The target was an MmcQ/YjbR family DNA-binding protein from Alphaproteobacteria, possibly a single domain of it.

Target sequence: MNRHLLHQICAPLPGAEVSDPWGGHDAWKVGGKMFASVGARDLGVAVKTADADFARMMIEAGDAERAPYFHASWILLRWSAPETLIRDRVVISYDLIRSKLTKKVPAGMAERAP

Starting nanobody, numbered sequentially along the chain: QVQLVESGGGLVQAGGSLRLSCAASGYTFDDYSTGWFRQAPGKEREGVAAMTGRAGYTLYADSVKGRFTISRDKGKNTVYLQMDSLKPEDTATYYCAAINPRRDPSGKWHWGQGTQVTVSS

Backbone model:
């Protein structure tokens, strides 16, 4: 069970908020849009990739699975995946979702350090 | 603005090798994703190899595993695709692509112009 890892990764991200922190489901959002999700079974984390082709590449490589109930651009990373891959992909998902907000980065959202 | 320029394509006999290069300007091959995609006539574009994340995790399509190697040279801001044991079915236009939502807030892939690889039997 590694939803605690997800909290460690996401809590410092500027503007990141979690919904359902007490339930069986964690949804991390920036600007009201989800970038990471853990289902009730706590099997892993669903994250957005750049597009369906990239998601398919990760799934065919064996490092990710189809994220059920999400668009084809999303993948599920099992908690058994390398921690550095999980950390990197969560942060990339955050940056992808943040980049698509329809207005300027809100006041109080700092640039993520490299 | 991001520009990606591929080079190193050409005509090669089956069993031969080529090294593709992708040089970037306005973009740094570091913390996000970069990769090689290909498209043959009458086929959908497919991913070939990618490098993702700060740790540089590598991914390969099953059809190229063990034959192709992706790498990067941060000092030259260049990504490479070493293609060994080439087969006629590797014939395609090869595209370099990169995404860096921090540098380009559109969050979209940037694509090079493509370089032709032709493998004769």
């Amino acid at each position: 069970m590694n939803r605690h890892l997800l909290h460690q990764i996401c809590a410092p991200l500027p503007g990141a908020e979690v919904s359902d922190p007490w339930g069986g489901h964690d949804a991390w959002k920036v600007g009201g849009k989800m970038f990471a999700s853990v289902g009730a079974r706590d099997l892993g984390v669903a994250v957005k990739t750049a597009d369906a082709d990239f998601a398919r590449m990760m799934i065919e490589a064996g490092d990710a699975e189809r994220a059920p109930y999400f668009h084809a651009s999303w993948i599920l990373l099992r908690w058994s995946a390398p921690e550095t891959l999980i950390r990197d992909r969560v942060v990339i998902s955050y940056d992808l979702i943040r980049s698509k907000l329809t207005k300027k980065v809100p006041a109080g959202m700092a640039e993520r350090a490299p | 603005q991001v520009q990606l320029v591929e080079s190193g394509g050409g005509l090669v006999q089956a069993g031969g090798s080529l090294r593709l290069s992708c040089a970037a300007s306005g973009y740094t091959f570091d913390d996000y994703s970069t990769g090689w995609f290909r498209q043959a006539p009458g086929k959908e574009r497919e991913g070939v190899a990618a490098m993702t994340g700060r740790a540089g995790y590598t991914l390969y399509a099953d059809s190229v595993k063990g034959r192709f190697t992706i790498s990067r040279d941060k000092g030259k801001n260049t990504v490479y695709l070493q293609m060994d044991s080439l087969k006629p079915e590797d014939t395609a236009t090869y595209y370099c692509a990169a995404i860096n939502p921090r540098r380009d807030p559109s969050g979209k892939w940037h694509w090079g112009q493509g370089t032709q690889v032709t493998v004769s039997s």

All structures and binding effects were computed, and none was measured.

## Trial 1: Position 33

Where Ser33→Glu was made in CDR1, the binder's predicted affinity climbed. Serine had hydrogen-bonded to target Arg89 and rested against target Phe54. Glutamate kept the Phe54 contact, reached target Ile92 and formed a salt bridge with Arg89, so the gain probably came from pairing opposite charges. This variant became the parent sequence.

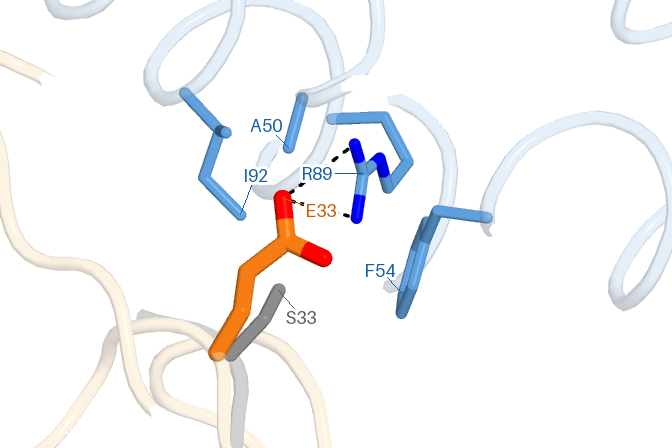
Ser33→Glu near target Phe54, Arg89 and Ile92, with the old side chain gray, the new one orange and target residues blue. In every panel, a dashed line is a polar contact in that particular model; the discussion ignores those that don't recur across predictions.

## Trial 2: Positions 52 and 105

Thr52→Ile + Pro105→Leu left predicted affinity essentially unaltered. In CDR2, isoleucine traded threonine's hydrogen bond to target Arg89 for nonpolar contact with target Phe54 and Met58, perhaps an even exchange. In CDR3, proline had only grazed target Ser99, and leucine found no lasting partner. The parent sequence was kept.

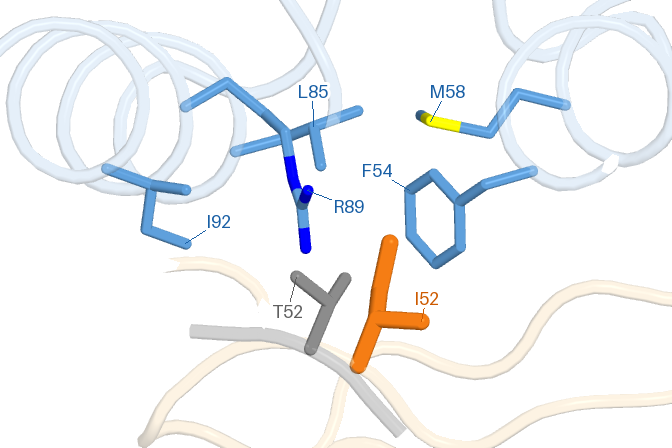
Thr52→Ile beside target Phe54, Met58 and Arg89.

## Trial 3: Positions 33 and 54

For the Glu33→Met + Arg54→Tyr variant, predicted affinity declined sharply. No reliable binding pose emerged. Uncharged methionine could not replace the salt bridge to target Arg89, while the CDR2 arginine had contacted target Pro114 and, through its backbone, target Asp88. Either edit could have been responsible, and both were dropped.

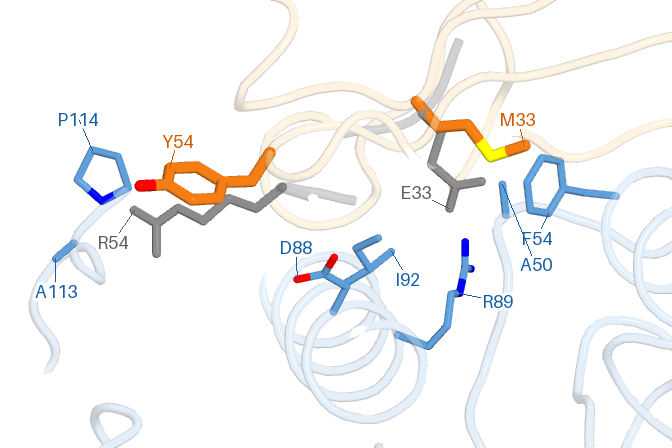
Glu33→Met + Arg54→Tyr laid onto the parent's pose, near target Phe54, Asp88, Arg89 and Pro114.

## Trial 4: Positions 101 and 102

Pro101→Ala + Arg102→Leu in CDR3 left the binder about as potent as the parent sequence in the prediction. Alanine kept proline's contact with target Leu96 but lost target Asp95, which leucine now touched. Removing the arginine ended both a contact and a likely repulsion with target Arg112. These small changes may have cancelled, and neither edit was kept.

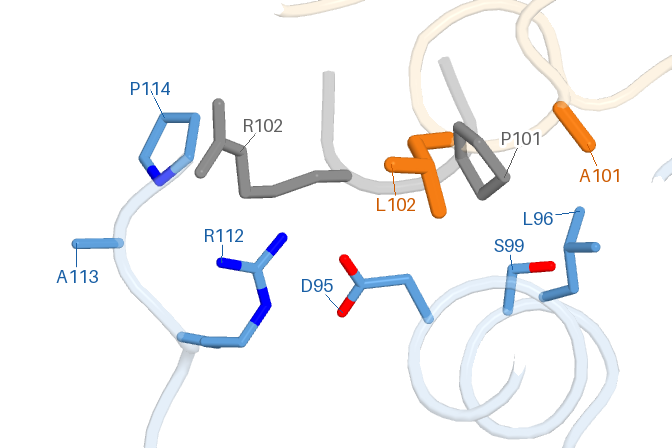
Pro101→Ala + Arg102→Leu near target Asp95, Leu96 and Arg112.

## Trial 5: Positions 32 and 33

Tyr32→Gln + Glu33→Val made predicted binding much weaker. The CDR1 tyrosine had lain against target Ile92 and hydrogen-bonded to target Asp95, whereas glutamine held no stable contact. Valine still touched target Phe54 but lost Ile92 and the salt bridge to Arg89. With both neighbors changed, the cost could not be divided between them, and the pair was discarded.

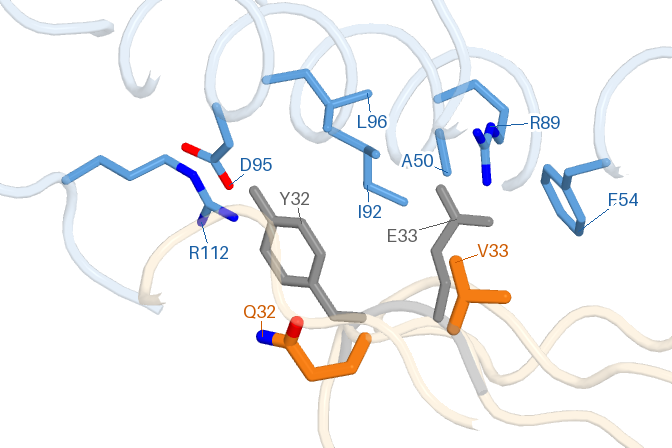
Tyr32→Gln + Glu33→Val near target Phe54, Arg89, Ile92 and Asp95.

## Trial 6: Position 33

Where Glu33→Asn was made alone, predicted affinity fell steeply. The complex could not be modelled with confidence. Asparagine can form hydrogen bonds, but it is neutral and shorter than glutamate, which suggested that polarity alone could not replace the charged pairing with target Arg89. Glu33 stayed.

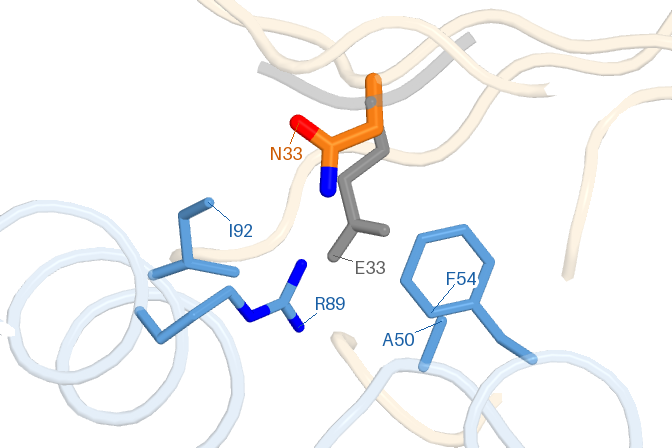
Glu33→Asn laid onto the parent's pose, near target Phe54, Arg89 and Ile92.

## Trial 7: Position 50

Ala50→Ile in the binder's CDR2 compromised predicted affinity. Alanine had touched target Phe54, and isoleucine added target Met57. Binder Tyr32 lost its bond to target Asp95, but that had also happened without penalty in trials 2 and 4. The contacts thus gave no clear explanation, though a branched side chain may have crowded this spot. Alanine was retained.

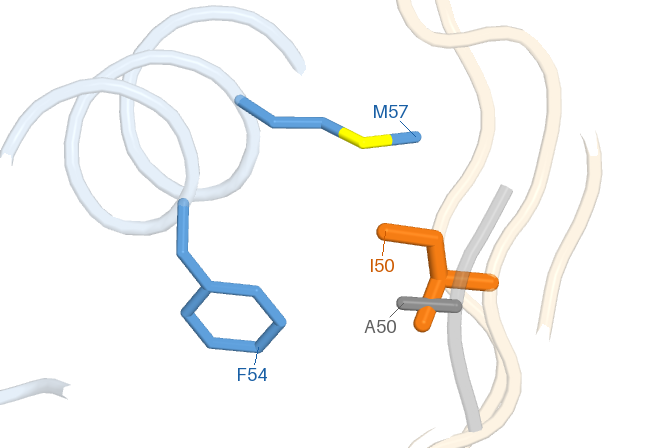
Binder Ala50→Ile against target Phe54 and Met57.

## Trial 8: Positions 32 and 109

For the Tyr32→Val + Trp109→Gln variant, predicted affinity declined. Valine lost tyrosine's contacts with target Ile92 and Asp95. In CDR3, glutamine preserved tryptophan's hydrogen bond to target Asp51 but no longer covered target Ala50 and Phe54. Less buried surface at either site could have explained the result, and neither edit was carried forward.

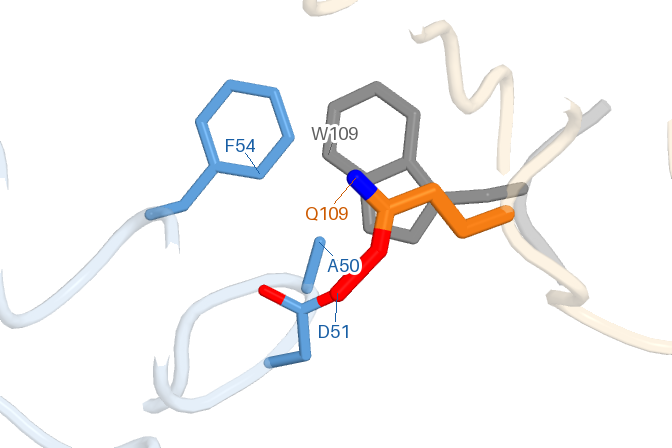
Trp109→Gln near target Ala50, Asp51 and Phe54.

## Trial 9: Positions 33 and 57

Glu33→Asp + Tyr57→Phe rendered the binder far less potent in the prediction. No dependable pose was found. Aspartate kept the negative charge but, being one carbon shorter, may have reached target Arg89 poorly. In CDR2, phenylalanine lacked the hydroxyl that tyrosine had bonded to target Asp63, so length at position 33 was not isolated as the cause. Both edits were dropped.

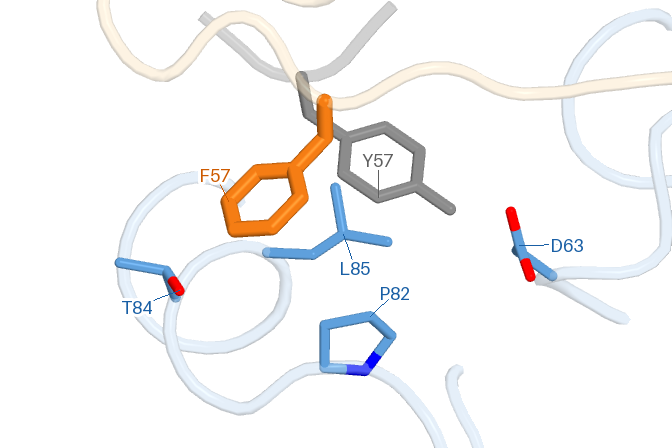
Tyr57→Phe near target Asp63, Pro82 and Leu85.

## Trial 10: Positions 101 and 104

Pro101→Val + Asp104→Ser in CDR3 made predicted binding stronger. Proline had touched target Asp95 and Leu96, while valine settled against the nonpolar Ile92. Aspartate had had no regular partner, and serine lightly brushed target Leu96, Ser99 and Lys100. The loop may have fitted this helix better, though neither edit could be credited alone. Both entered the parent sequence.

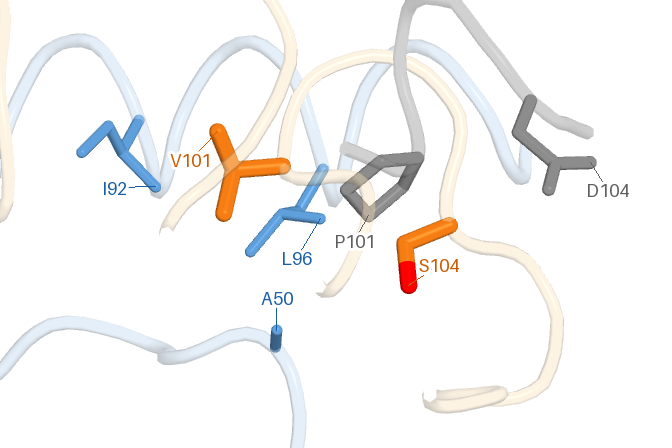
Pro101→Val + Asp104→Ser, with the old binder laid onto the new pose, near target Ala50, Ile92 and Leu96.

## Trial 11: Positions 55 and 107

Where Ala55→Thr + Gly107→Thr was made, predicted affinity was preserved. In CDR2, Thr55 kept alanine's backbone hydrogen bond to target Asp88 and added a side-chain bond, which may have been worth little if it merely replaced one to water. In CDR3, glycine had skimmed target Ala50 and Asp51, and Thr107 skimmed only Ala50. The parent sequence stood.

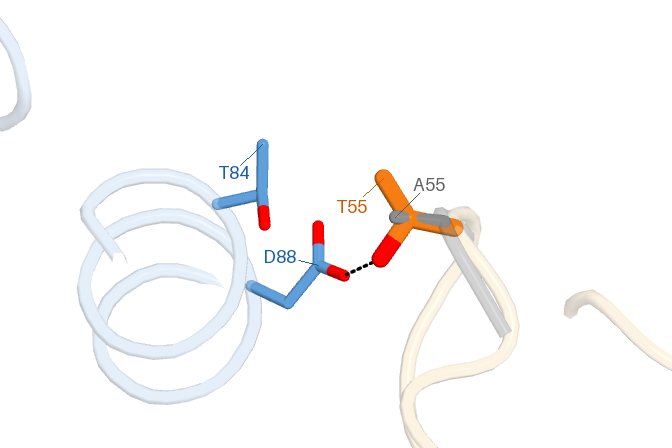
Ala55→Thr near target Thr84 and Asp88.

## Trial 12: Positions 52 and 59

Thr52→Val + Leu59→Val in CDR2 severely compromised predicted affinity. Val52 lacked threonine's hydroxyl but bonded to target Arg89 through its backbone and touched target Phe54 and Met58. Leucine had spanned target Phe54, Met58 and Asp63, whereas the shorter Val59 met Met57 and Ala61. Binder Arg54 also let go of target Pro114. Since Ile52 had been tolerated in trial 2, position 59 was the likelier cause, though unproven. Neither edit was kept.

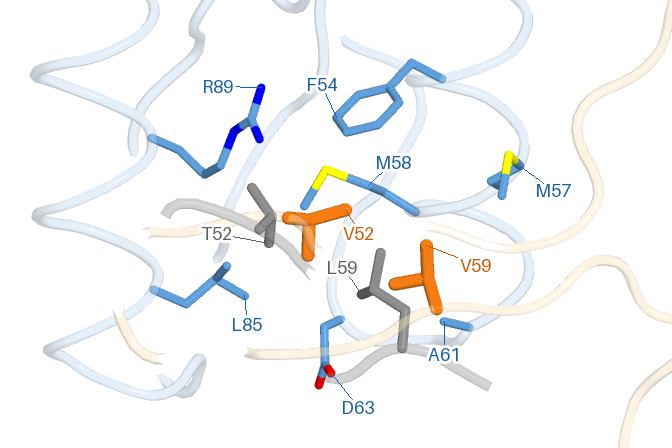
Thr52→Val + Leu59→Val near target Phe54, Met57, Met58, Ala61 and Arg89.

## Trial 13: Positions 53 and 99

For the Gly53→Ser + Ile99→Thr variant, predicted affinity declined steeply. In CDR3, isoleucine had rested on target Ala50 and Asp51, but the smaller threonine scarcely reached Ala50. In CDR2, serine stayed as marginal as glycine, yet binder Thr52 switched its hydrogen bond from target Arg89 to Asp88, and binder Arg54 lost its backbone bond to Asp88. Lost nonpolar contact or a disturbed CDR2 could have been responsible, and both edits were discarded.

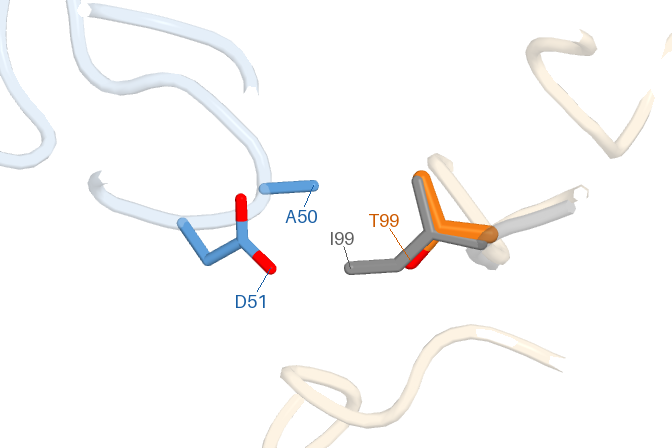
Ile99→Thr near target Ala50 and Asp51.

## Trial 14: Position 33

Glu33→Ala rendered the binder far less potent than the parent sequence in the prediction. Its placement on the target became uncertain. A methyl group could neither pair with target Arg89 nor offer much surface to target Phe54, so this single edit reinforced the case for glutamate, which was retained.

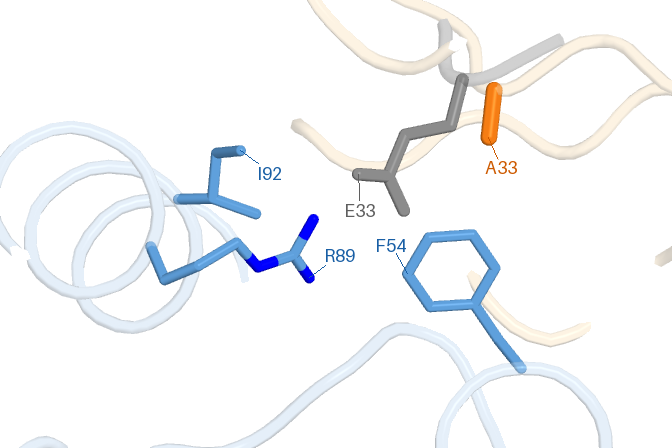
Glu33→Ala near target Phe54, Arg89 and Ile92.

## Trial 15: Positions 103 and 107

Arg103→Tyr + Gly107→Ser in CDR3 made predicted binding stronger. Arginine had only grazed target Ser99, whereas tyrosine lay against it. Serine's contacts were as faint as glycine's, shifting from target Ala50 and Asp51 to Ala50 and Leu96. The ring's added surface, or the removal of a positive charge near target Lys100, may have helped, but the edits were not separated. Both joined the parent sequence.

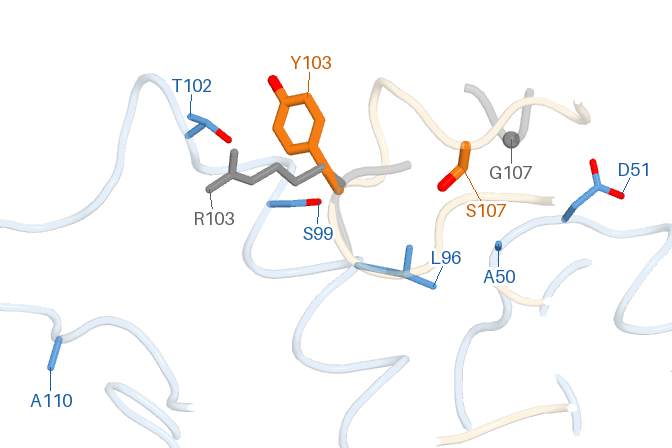
Arg103→Tyr + Gly107→Ser near target Ala50, Asp51, Leu96 and Ser99.

## Trial 16: Positions 57 and 105

Where Tyr57→Leu + Pro105→Gln was made, predicted affinity slipped. Leucine kept target Leu85 and gained Thr84, but lost Pro82 and tyrosine's hydrogen bond to Asp63. Glutamine gave up proline's faint touch on target Ser99. Because Pro105 had been replaced without evident cost in trial 2, the loss of tyrosine seemed the likelier cause. The pair was dropped.

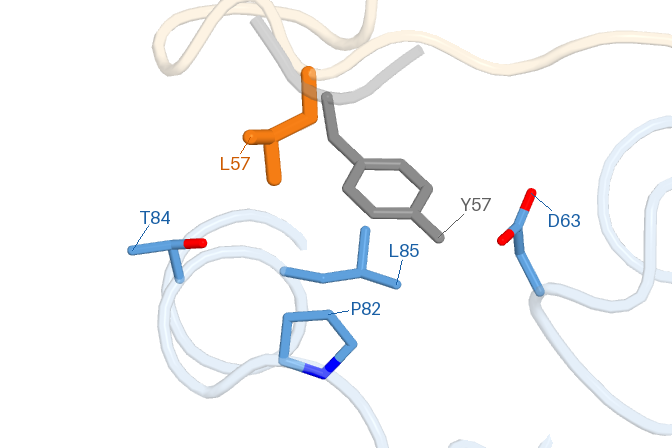
Tyr57→Leu near target Asp63, Pro82, Thr84 and Leu85.

## Trial 17: Position 109

Trp109→Lys left predicted affinity essentially unaltered. Like tryptophan, lysine touched target Asp51 and Phe54, and it replaced the hydrogen bond to Asp51 with salt bridges to target Asp51 and Asp53. Binder Thr52, however, lost its contacts with target Phe54 and Arg89. The new charge pairs may only have offset this and the missing ring, and tryptophan stayed.

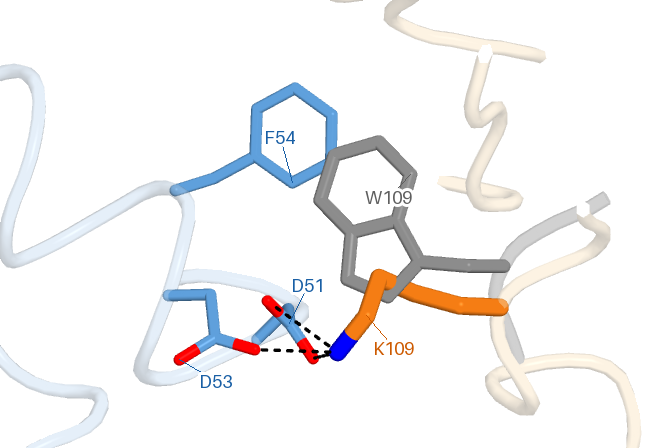
Trp109→Lys near target Asp51, Asp53 and Phe54.

## Trial 18: Positions 50 and 100

For the Ala50→Thr + Asn100→Ser variant, predicted affinity declined sharply. Threonine pressed on target Phe54 and Met57, which alanine had only skimmed in this parent. In CDR3, serine remained as peripheral as asparagine, although binder Ser104 lost target Leu96 and Lys100. Crowding at binder position 50 would fit trial 7, but a change in CDR3 shape was also possible. Neither edit was kept.

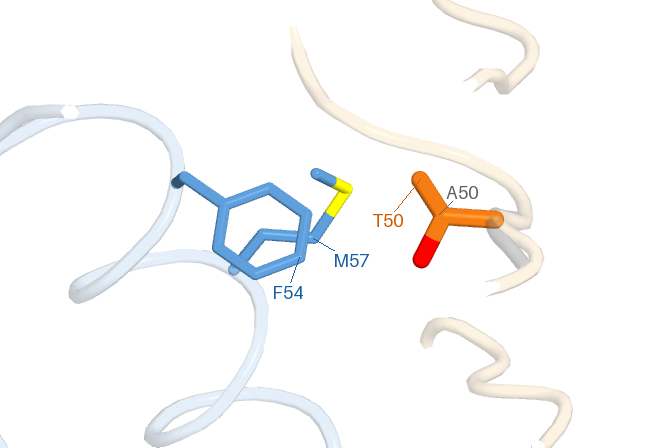
Binder Ala50→Thr against target Phe54 and Met57.

## Trial 19: Position 33

Glu33→Thr rendered the binder much less potent in the prediction. No trustworthy pose was obtained. Threonine has a hydroxyl, like the starting serine, but it lacks glutamate's charge and reach toward target Arg89, and its branch may have fitted poorly beside target Phe54. Glu33 remained.

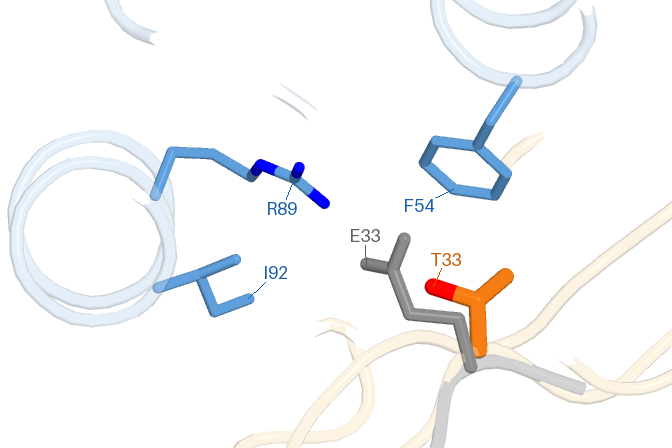
Glu33→Thr laid onto the parent's pose, near target Phe54, Arg89 and Ile92.

## The final design and the target's preferences

The best design came from trial 15 and carried Ser33→Glu + Pro101→Val + Arg103→Tyr + Asp104→Ser + Gly107→Ser. Its interface was modelled confidently, and its predicted binding was far stronger than the starting nanobody's.

Final sequence: QVQLVESGGGLVQAGGSLRLSCAASGYTFDDYETGWFRQAPGKEREGVAAMTGRAGYTLYADSVKGRFTISRDKGKNTVYLQMDSLKPEDTATYYCAAINVRYSPSSKWHWGQGTQVTVSS

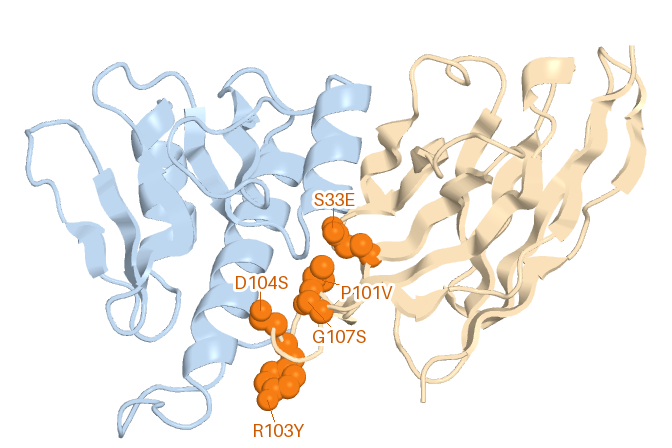
The final complex, with the target pale blue, the binder pale orange and side chains that differ from the start as orange spheres.

Above all, the predictions favored glutamate at binder position 33, paired with target Arg89 beside Phe54. Every variant that replaced it fared far worse, including three single edits.

Around that anchor, they favored a small residue at binder position 50 and, on evidence from paired edits only, Tyr57 against target Asp63 and Leu85, Leu59 against target Met58, and Ile99 against target Ala50 and Asp51. Binder position 109 accepted tryptophan or lysine, both able to touch target Phe54 while bonding to Asp51. Along the target helix from Ile92 to Lys100, the favored CDR3 combination was nonpolar Val101, aromatic Tyr103 and small, neutral Ser104.

The predictions argued against branched side chains at binder position 50, shorter ones at 57, 59 and 99, and any departure from Glu33. Extra contacts alone were no reason to expect tighter binding, since new bonds to target Asp88, Asp51 and Asp53 came with no predicted gain.